# Fitting a nanobody to the ribonuclease P protein

The surface this nanobody covers on its target, the ribonuclease P protein component from Cytophagales, spans helices, strands and their connecting loops. It combines hydrophobic side chains with exposed backbone and many positively charged lysines and arginines.

Target sequence: MSQTFKKYERLCHKKVIESLFDRGNPLNKSFAVYPIRVIYQKTEKEQLAPKVLFSVSKRSFKKAVDRNLLKRRLREAYRLHKSLVSNPQLNIVFLYTPRVETSYQEIEKAMVSILQRIQ

Starting nanobody: QVQLVESGGGLVQAGGSLRLSCAASGFTFDIFFMAWYRQAPGKQRELVAAIFLGDDIFYADFVKGRFTISRGNAKNTVYLQMNSLSVEDTAVYYCATLAWESPYPAKAYWGQGTQVTVSS

This is the structural model for those sequences.
Amino acid sequence: MSQTFKKYERLCHKKVIESLFDRGNPLNKSFAVYPIRVIYQKTEKEQLAPKVLFSVSKRSFKKAVDRNLLKRRLREAYRLHKSLVSNPQLNIVFLYTPRVETSYQEIEKAMVSILQRIQ
Amino acid sequence: QVQLVESGGGLVQAGGSLRLSCAASGFTFDIFFMAWYRQAPGKQRELVAAIFLGDDIFYADFVKGRFTISRGNAKNTVYLQMNSLSVEDTAVYYCATLAWESPYPAKAYWGQGTQVTVSS
Repeated sequence: MSQTFKKYERLCHKKVIESLFDRGNPLNKSFAVYPIRVIYQKTEKEQLAPKVLFSVSKRSFKKAVDRNLLKRRLREAYRLHKSLVSNPQLNIVFLYTPRVETSYQEIEKAMVSILQRIQ
Repeated sequence: QVQLVESGGGLVQAGGSLRLSCAASGFTFDIFFMAWYRQAPGKQRELVAAIFLGDDIFYADFVKGRFTISRGNAKNTVYLQMNSLSVEDTAVYYCATLAWESPYPAKAYWGQGTQVTVSS
């Protein structure tokens, strides 16, 4: 019942990048639920929980404070609902795609929908 | 139609510098991130650096502050400034990205590579 966002779930962008690019894997899956696009793949490496990355475009939000707010909303929504994902053998990237800010409630609703689909 | 083209490789003396460029074309949507990989003869391809949409940047440990990845003014261009080069940096350098076209899955794209040769 832990809703904390553990360090091993936040493992560095390097490991996520290496996994997503390794072997040029055509099994990467992607879809969008406004305002989030998700990219994910199954991994053969044993891990305790999905490894996740959150990204907000600098092209869309030039101020770091704005990007960090949106990243925090994404992380918080994931943290609260991550139990919806039963398979720990996933590497997942969440992209905030619009050029306008959306509310936490919209982000949370999209996150729940995404997490229910990536089974 | 999506293409990645690397340039800027060549022969350089140890201690020298090179600047690699990667130009992406054929994209009608946001690129999630761009990365530089390298492959020396007989070695596995390895990540050098990556830059994400939010300008989060990652460097491999062997970079040790010698390389800098950046975006160009043209939004589809990424650079790798390589300083203090050593013979161990000799490799083919590849640009790579993940891109998608809805409703299809994301796909990895690779350039053809540019040779970097560091002489002692």

Residues are numbered sequentially along each chain, without an antibody numbering scheme. Each round makes one or more replacements in the parent sequence, meaning the best design so far, and is compared with it. All structures and binding outcomes here are computed predictions, not measurements.

## Round 1: A96V

What happens when the binder's Ala96, in CDR3, grows into valine?

Result: Predicted binding is about the same, and the parent sequence stays. Both side chains rest against target Phe21, so the extra carbons seem tolerated without adding anything useful.

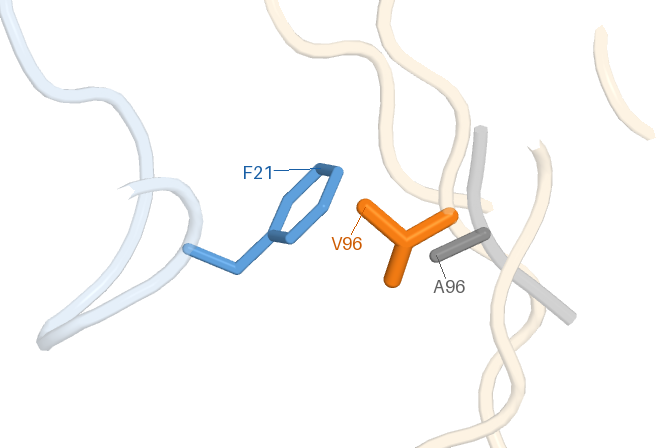
A96V beside target Phe21, with the old side chain gray, the new one orange and target residues blue. Here and below, any dashes link polar atoms that lie close in one sampled model; some don't hold up in repeat predictions, and the text doesn't count them.

## Round 2: D30L + G54L + A106V

How does the binder fare with a more hydrophobic residue in each CDR?

Result: It is a poorer predicted binder. In the parent sequence, Asp30 has no consistent partner, Gly54 forms a backbone hydrogen bond with target Val56, and Ala106 touches target Ile39. The variant cannot be placed reliably on the target, and no single replacement can be blamed.

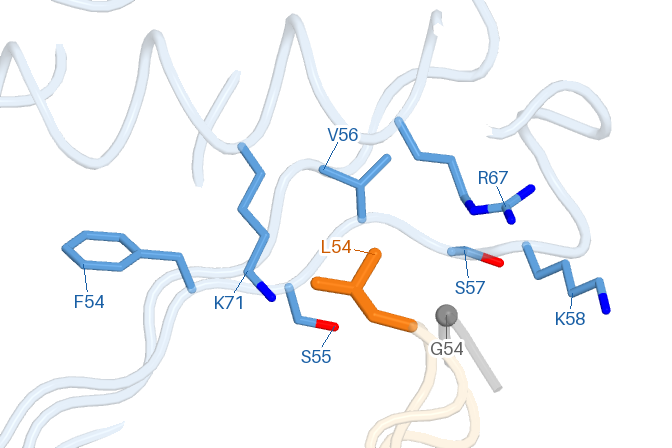
G54L near target Val56, Ser57 and Lys58.

## Round 3: A35Y + F52S + P105T

What if CDR1 gains a tyrosine, CDR2 a serine and CDR3 a threonine?

Result: The combination is a poorer predicted binder, with an uncertain pose. Originally, binder Phe52 lies against target His13, Ile17 and Leu53, while binder Ala35 and Pro105 make little contact. Serine may leave that largely hydrophobic patch uncovered, though the other replacements could also matter.

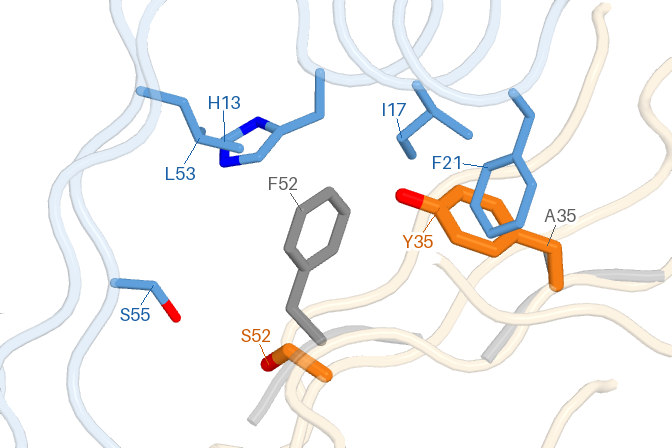
F52S and A35Y laid onto the parent's pose, near target His13, Ile17, Phe21 and Leu53.

## Round 4: F52Y + G54T + D56S

Do three hydroxyl-bearing side chains suit CDR2?

Result: This variant is a poorer predicted binder. Serine removes the charge that pairs binder Asp56 with target Lys71, and threonine may restrict the backbone where binder Gly54 bonds to target Val56. Without a dependable model of the complex, these explanations remain tentative.

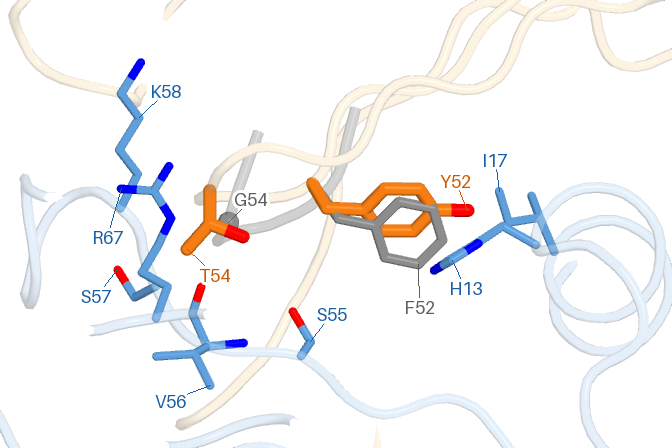
F52Y and G54T overlaid on the parent's pose, near target His13, Ile17 and Val56.

## Round 5: G54K + D55Y + F58V

What do lysine, tyrosine and valine do in the same loop?

Result: They yield a poorer predicted binder whose placement is unclear. Besides altering binder Gly54, they remove the salt bridge from binder Asp55 to target Lys58 and the ring that binder Phe58 lays on target His13 and Ile17. Any of these could contribute.

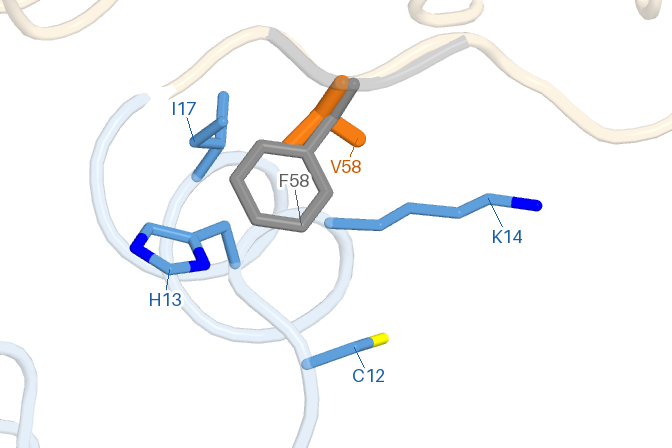
F58V superimposed on the parent's pose, beside target His13, Lys14 and Ile17.

## Round 6: F32D

How does aspartate compare with phenylalanine at position 32 in CDR1?

Result: The aspartate version is a poorer predicted binder. Binder Phe32 nestles against target Ile39, Val93 and Leu95, all hydrophobic. No reliable pose emerges for the variant, but a carboxylate here would probably shed water without finding a compensating partner.

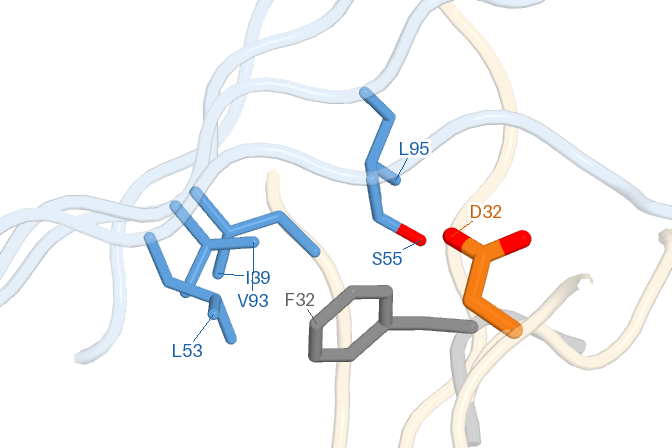
F32D laid onto the parent's pose, facing target Ile39, Val93 and Leu95.

## Round 7: D55Q

What follows when Asp55 in CDR2 becomes a neutral glutamine?

Result: The variant is a comparable predicted binder and is not carried forward. Glutamine cannot keep the salt bridge to target Lys58, which suggests that this pairing is dispensable. The new pose is too uncertain to show what glutamine does instead.

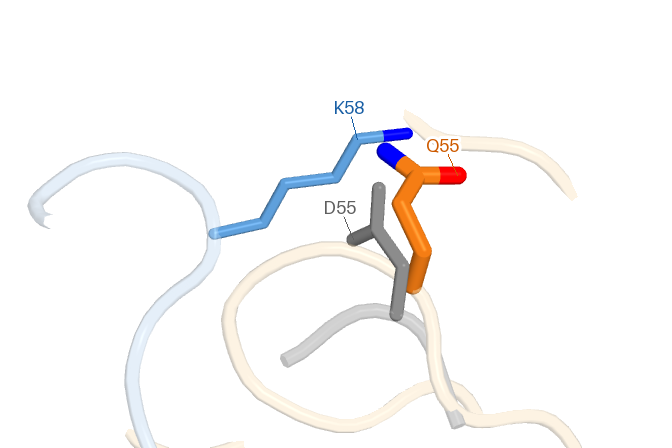
D55Q overlaid on the parent's pose, next to target Lys58.

## Round 8: D56H

And if the neighboring Asp56 becomes histidine?

Result: This is a poorer predicted binder, with no trustworthy pose. Histidine is bulkier and cannot supply the negative charge that pairs with target Lys71. The binder's two adjacent aspartates therefore appear unequal, with Asp56 the harder to replace.

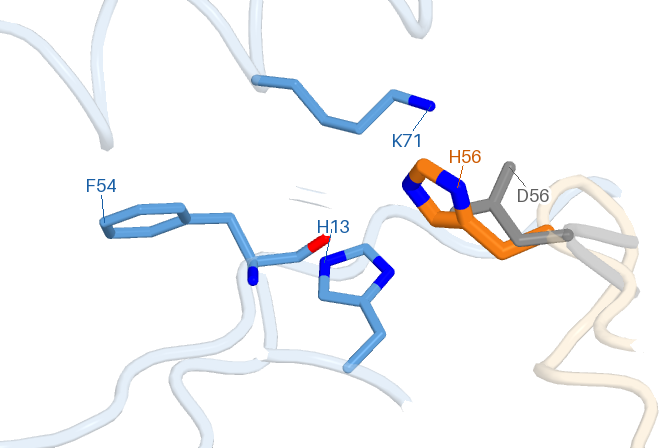
D56H among target His13, Phe54 and Lys71.

## Round 9: P105Y

What does tyrosine do in place of Pro105 in CDR3?

Result: The variant is a far better predicted binder and becomes the parent sequence. Proline only grazes target Asn28 and Ser30, whereas tyrosine lies against target Lys29. An aromatic ring suits lysine's long carbon chain, and removing proline may also let the backbone follow the target strand.

Elsewhere, binder Ala35 now meets target Phe21, and binder Asp61 forms a salt bridge with target Arg10. The predicted gain comes despite binder Arg45 approaching the like-charged target Arg23.

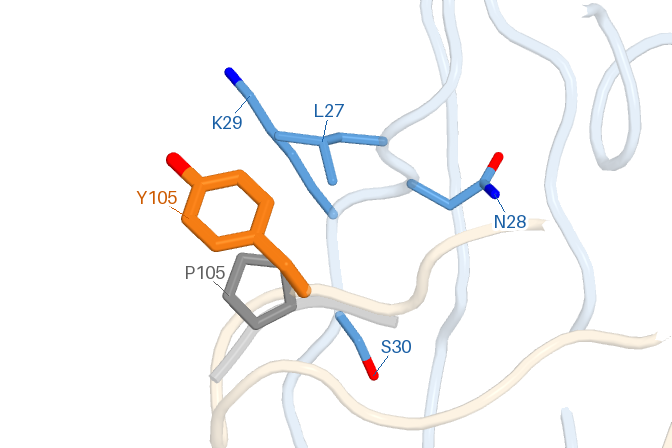
P105Y along target Leu27, Asn28, Lys29 and Ser30.

## Round 10: A50L + D56V + A108D

How do two hydrophobic replacements in CDR2 combine with an acidic one in CDR3?

Result: They make a far poorer predicted binder that has no credible pose. Valine forfeits the salt bridge to target Lys71. Binder Ala50 sits against target Ile17 and binder Ala108 against target Phe21, so crowding at the former and buried charge at the latter are also plausible costs.

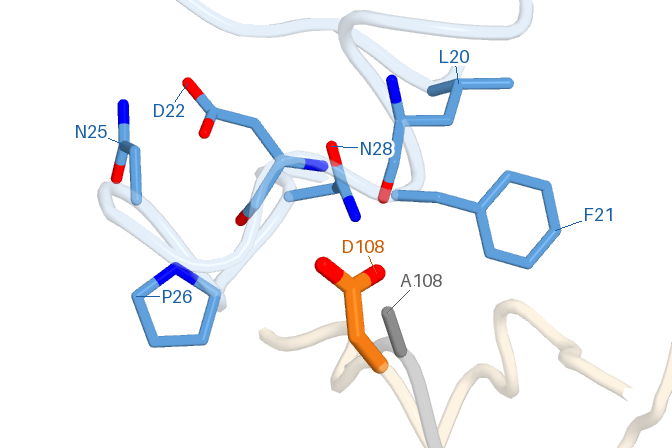
A108D superimposed on the parent's pose, near target Leu20, Phe21 and Pro26.

## Round 11: A106I

What is the effect of isoleucine at position 106 in CDR3?

Result: The design is a far poorer predicted binder. In the current parent sequence, the backbone of Ala106 hydrogen bonds with target Asn28. A branched side chain may prevent that close approach, although the variant's placement is unresolved. This would also fit round 2, which includes valine here.

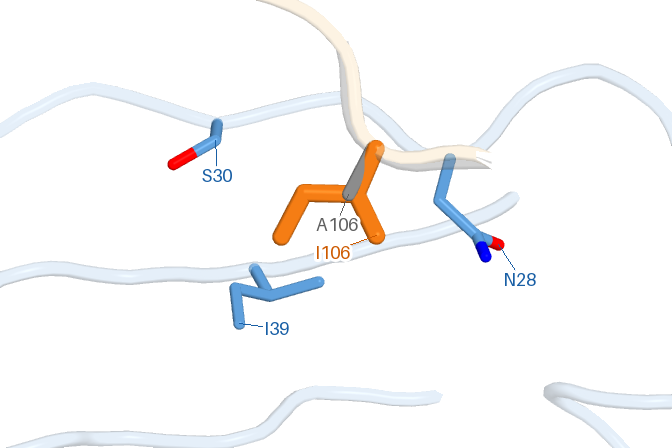
A106I beside target Asn28, Ser30 and Ile39.

## Round 12: K107R

Does it matter whether lysine or arginine occupies position 107 in CDR3?

Result: Arginine gives a better predicted binder and joins the parent sequence. Both residues touch target Leu27, but neighboring binder Ala108 now also leans on target Pro26. Since the charge is unchanged, the benefit may come from how the loop settles.

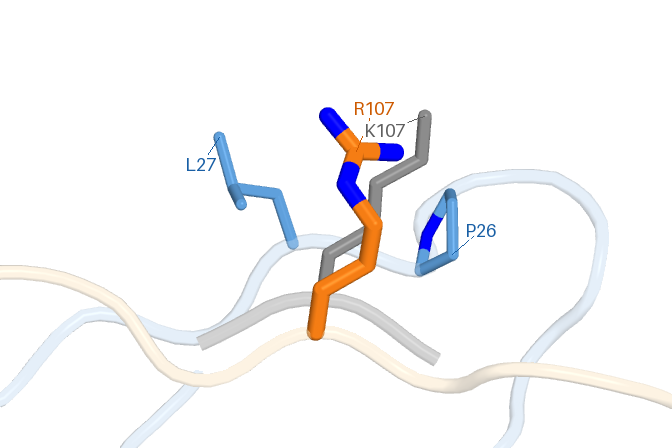
K107R next to target Pro26 and Leu27.

## Round 13: F52I

What happens when Phe52 in CDR2 trades its ring for isoleucine's branched chain?

Result: This is a better predicted binder, and the replacement is kept. Binder Ile52 retains contact with target Leu53 and gives up target Ile17. Meanwhile, binder Asp56 gains hydrogen bonds to target Ser55 and the backbone of target Val56. A smaller, still hydrophobic residue may let CDR2 sit closer, whereas the serine of round 3 offers little for packing.

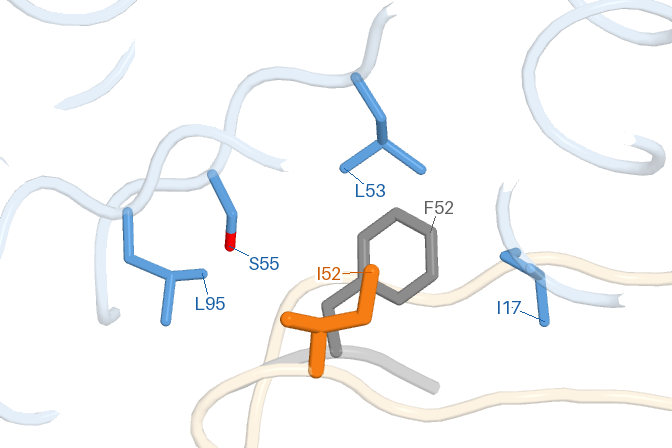
F52I near target Ile17, Leu53, Ser55 and Leu95.

## Round 14: A108L

How does leucine compare with alanine at position 108 in CDR3?

Result: With leucine, the nanobody is a far poorer predicted binder. Alanine touches target Phe21 and Pro26 and shares a backbone hydrogen bond with the latter. Leucine keeps only the Phe21 contact, and binder Asp61 loses its salt bridge to target Arg10. The added bulk probably pushes the backbone away and shifts the binder.

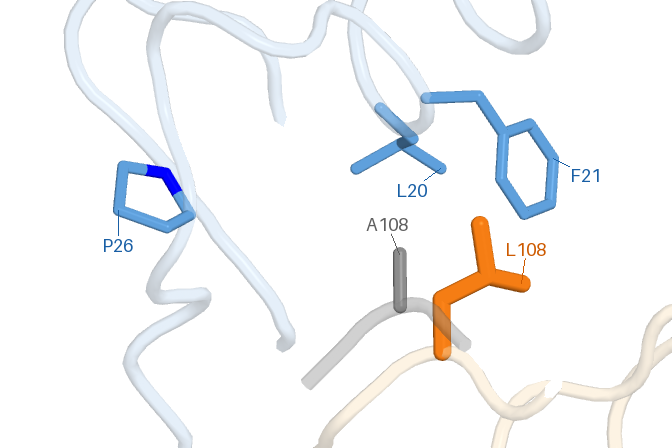
A108L beside target Leu20, Phe21 and Pro26.

## Round 15: F33R + L53H + Y104F

What comes of arginine in CDR1, histidine in CDR2 and phenylalanine in CDR3?

Result: Together they give a far poorer predicted binder with no settled pose. In the parent sequence, Phe33 covers target Ile17, Leu20 and Phe21, an unlikely home for a charge. Binder Leu53 lies along target Ser55 to Ser57, and binder Tyr104 bonds to target Ser30 through its backbone. Arginine is a reasonable suspect, but its effect is not isolated.

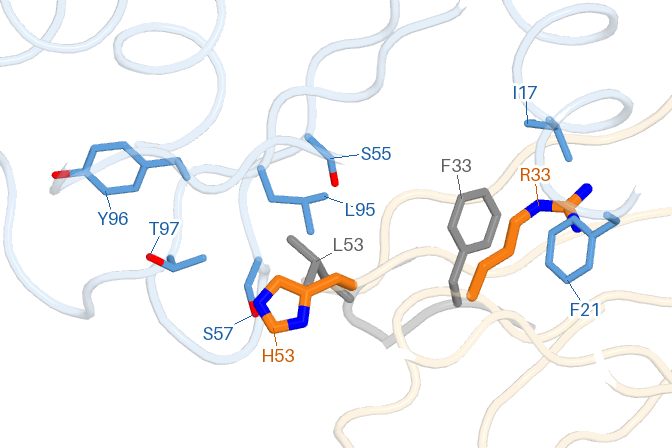
L53H and F33R laid onto the parent's pose, near target Ile17, Phe21, Ser57 and Leu95.

## Round 16: F58W + A96F + R107Y

How does the interface respond to three aromatic replacements across CDR2 and CDR3?

Result: The variant is a far poorer predicted binder. Beforehand, binder Phe58 meets target Lys14 and Ile17, binder Ala96 meets target Phe21, and binder Arg107 meets target Pro26 and Leu27. Large rings may overfill these sites, but the modelled complex is too uncertain to say where.

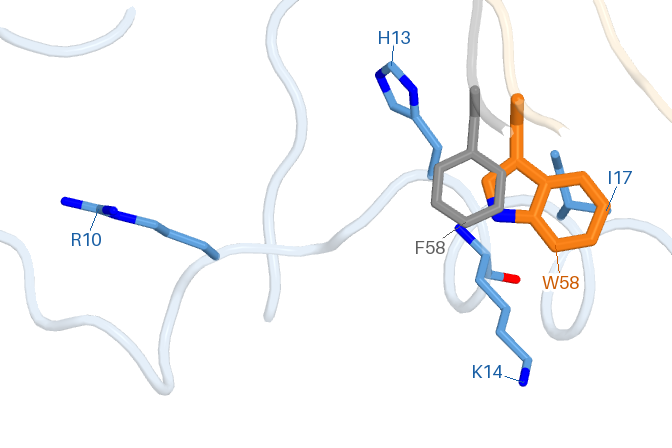
F58W near target Arg10, His13, Lys14 and Ile17.

## Round 17: F32I + F33I + D55S

What if two CDR1 phenylalanines become isoleucine while Asp55 in CDR2 becomes serine?

Result: The design is a better predicted binder, and all three replacements enter the parent sequence. The isoleucines touch less of the target, with binder Ile32 keeping target Ile39 and binder Ile33 keeping target Phe21. Where binder Asp55 bonds to the backbone of target Lys58 and Arg59, serine bonds to that of target Val56 and touches target Lys58 and Arg67.

Binder Leu53 also gains a backbone hydrogen bond with target Lys58 and contact with target Thr97. Smaller side chains may seat the loops more closely, though the credit belongs to the set.

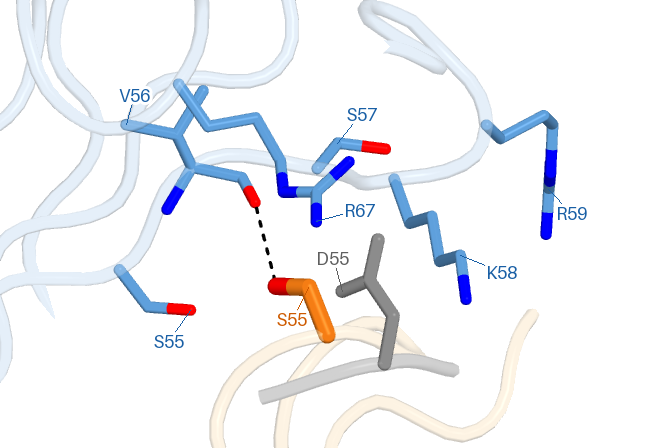
D55S among target Val56, Lys58, Arg59 and Arg67.

## Round 18: Y105W

How does tryptophan compare with tyrosine at position 105 in CDR3?

Result: Predicted binding is essentially unchanged, so tyrosine stays. Tryptophan keeps the contacts with target Leu27 and Lys29 and adds target Asn28, while binder Trp100 loses touch with target Ser30. Either ring seems sufficient here.

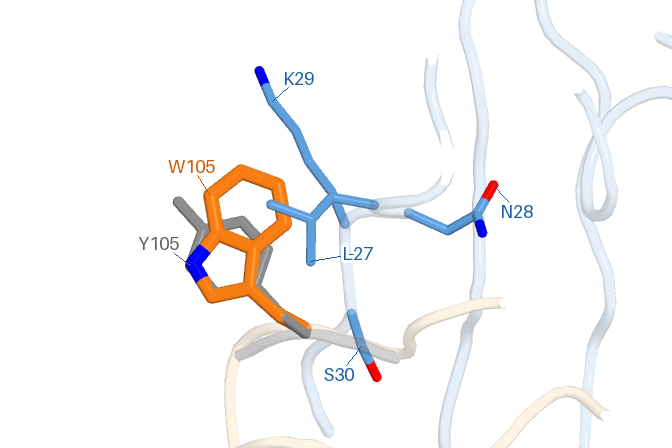
Y105W along target Leu27, Asn28, Lys29 and Ser30.

## Round 19: A35G + S55F + Y104N

What happens when side chains shrink in CDR1 and CDR3 while one grows in CDR2?

Result: This is a poorer predicted binder and is set aside. Glycine loses alanine's contact with target Phe21. Phenylalanine still touches target Lys58 but lacks serine's hydrogen bond to target Val56. Asparagine preserves tyrosine's backbone bond with target Ser30, so the other two replacements look the likelier causes, though neither is tested alone.

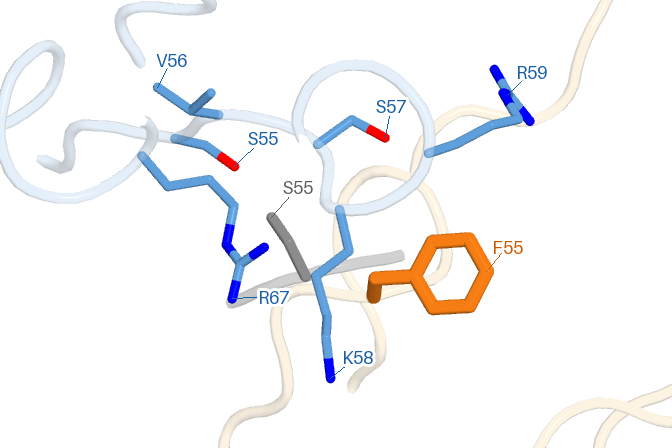
S55F near target Val56, Lys58 and Arg67.

## The overall best design

The design from round 17 ranks highest and is a far better predicted binder than the start, with a confidently modelled interface. It carries F32I + F33I + F52I + D55S + P105Y + K107R.

Final sequence: QVQLVESGGGLVQAGGSLRLSCAASGFTFDIIIMAWYRQAPGKQRELVAAIILGSDIFYADFVKGRFTISRGNAKNTVYLQMNSLSVEDTAVYYCATLAWESPYYARAYWGQGTQVTVSS

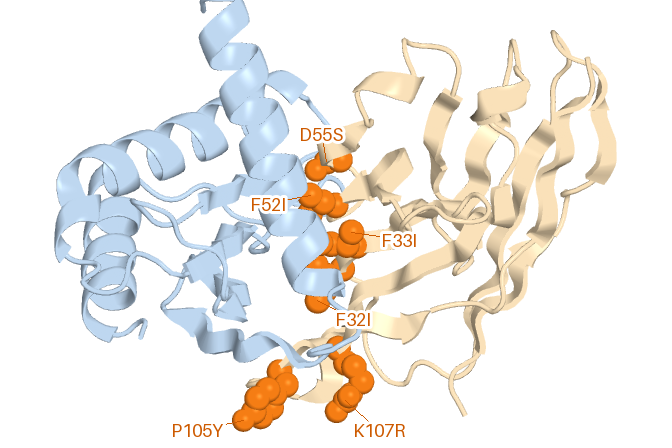
The final complex, with the target pale blue, the binder pale orange and side chains that differ from the start as orange spheres.

## What this target wants from a binder

The predictions favor hydrophobic cover of moderate size. Binder Ile33, Tyr37, Leu98 and Trp110 gather around target Phe21, while binder Leu47, Ala50 and Phe58 cover target Ile17. On the strands, binder Ile32 and Trp100 meet target Ile39, and binder Ile52 meets target Leu53. Isoleucine outranks phenylalanine at binder position 52, while its support at 32 and 33 comes only from a combination.

They also favor close backbone pairing. In CDR3, binder Tyr104, Ala106 and Ala108 bond with target Ser30, Asn28 and Pro26, respectively. This stretch does best with alanine at 106 and 108, an aromatic ring at 105 and arginine at 107. In CDR2, the preferred arrangement has Leu53 pairing with the backbone of target Lys58, followed by glycine at 54 and a polar residue such as serine at 55.

Negative charge appears useful where it has a specific partner. The evidence is strongest for binder Asp56 with target Lys71, and the final model also pairs binder Asp30 with target Arg59 and binder Asp61 with target Arg10.

The predictions argue against charge facing the hydrophobic patches, proline at binder position 105, loss of the acid at 56, and bulky side chains at 106 or 108.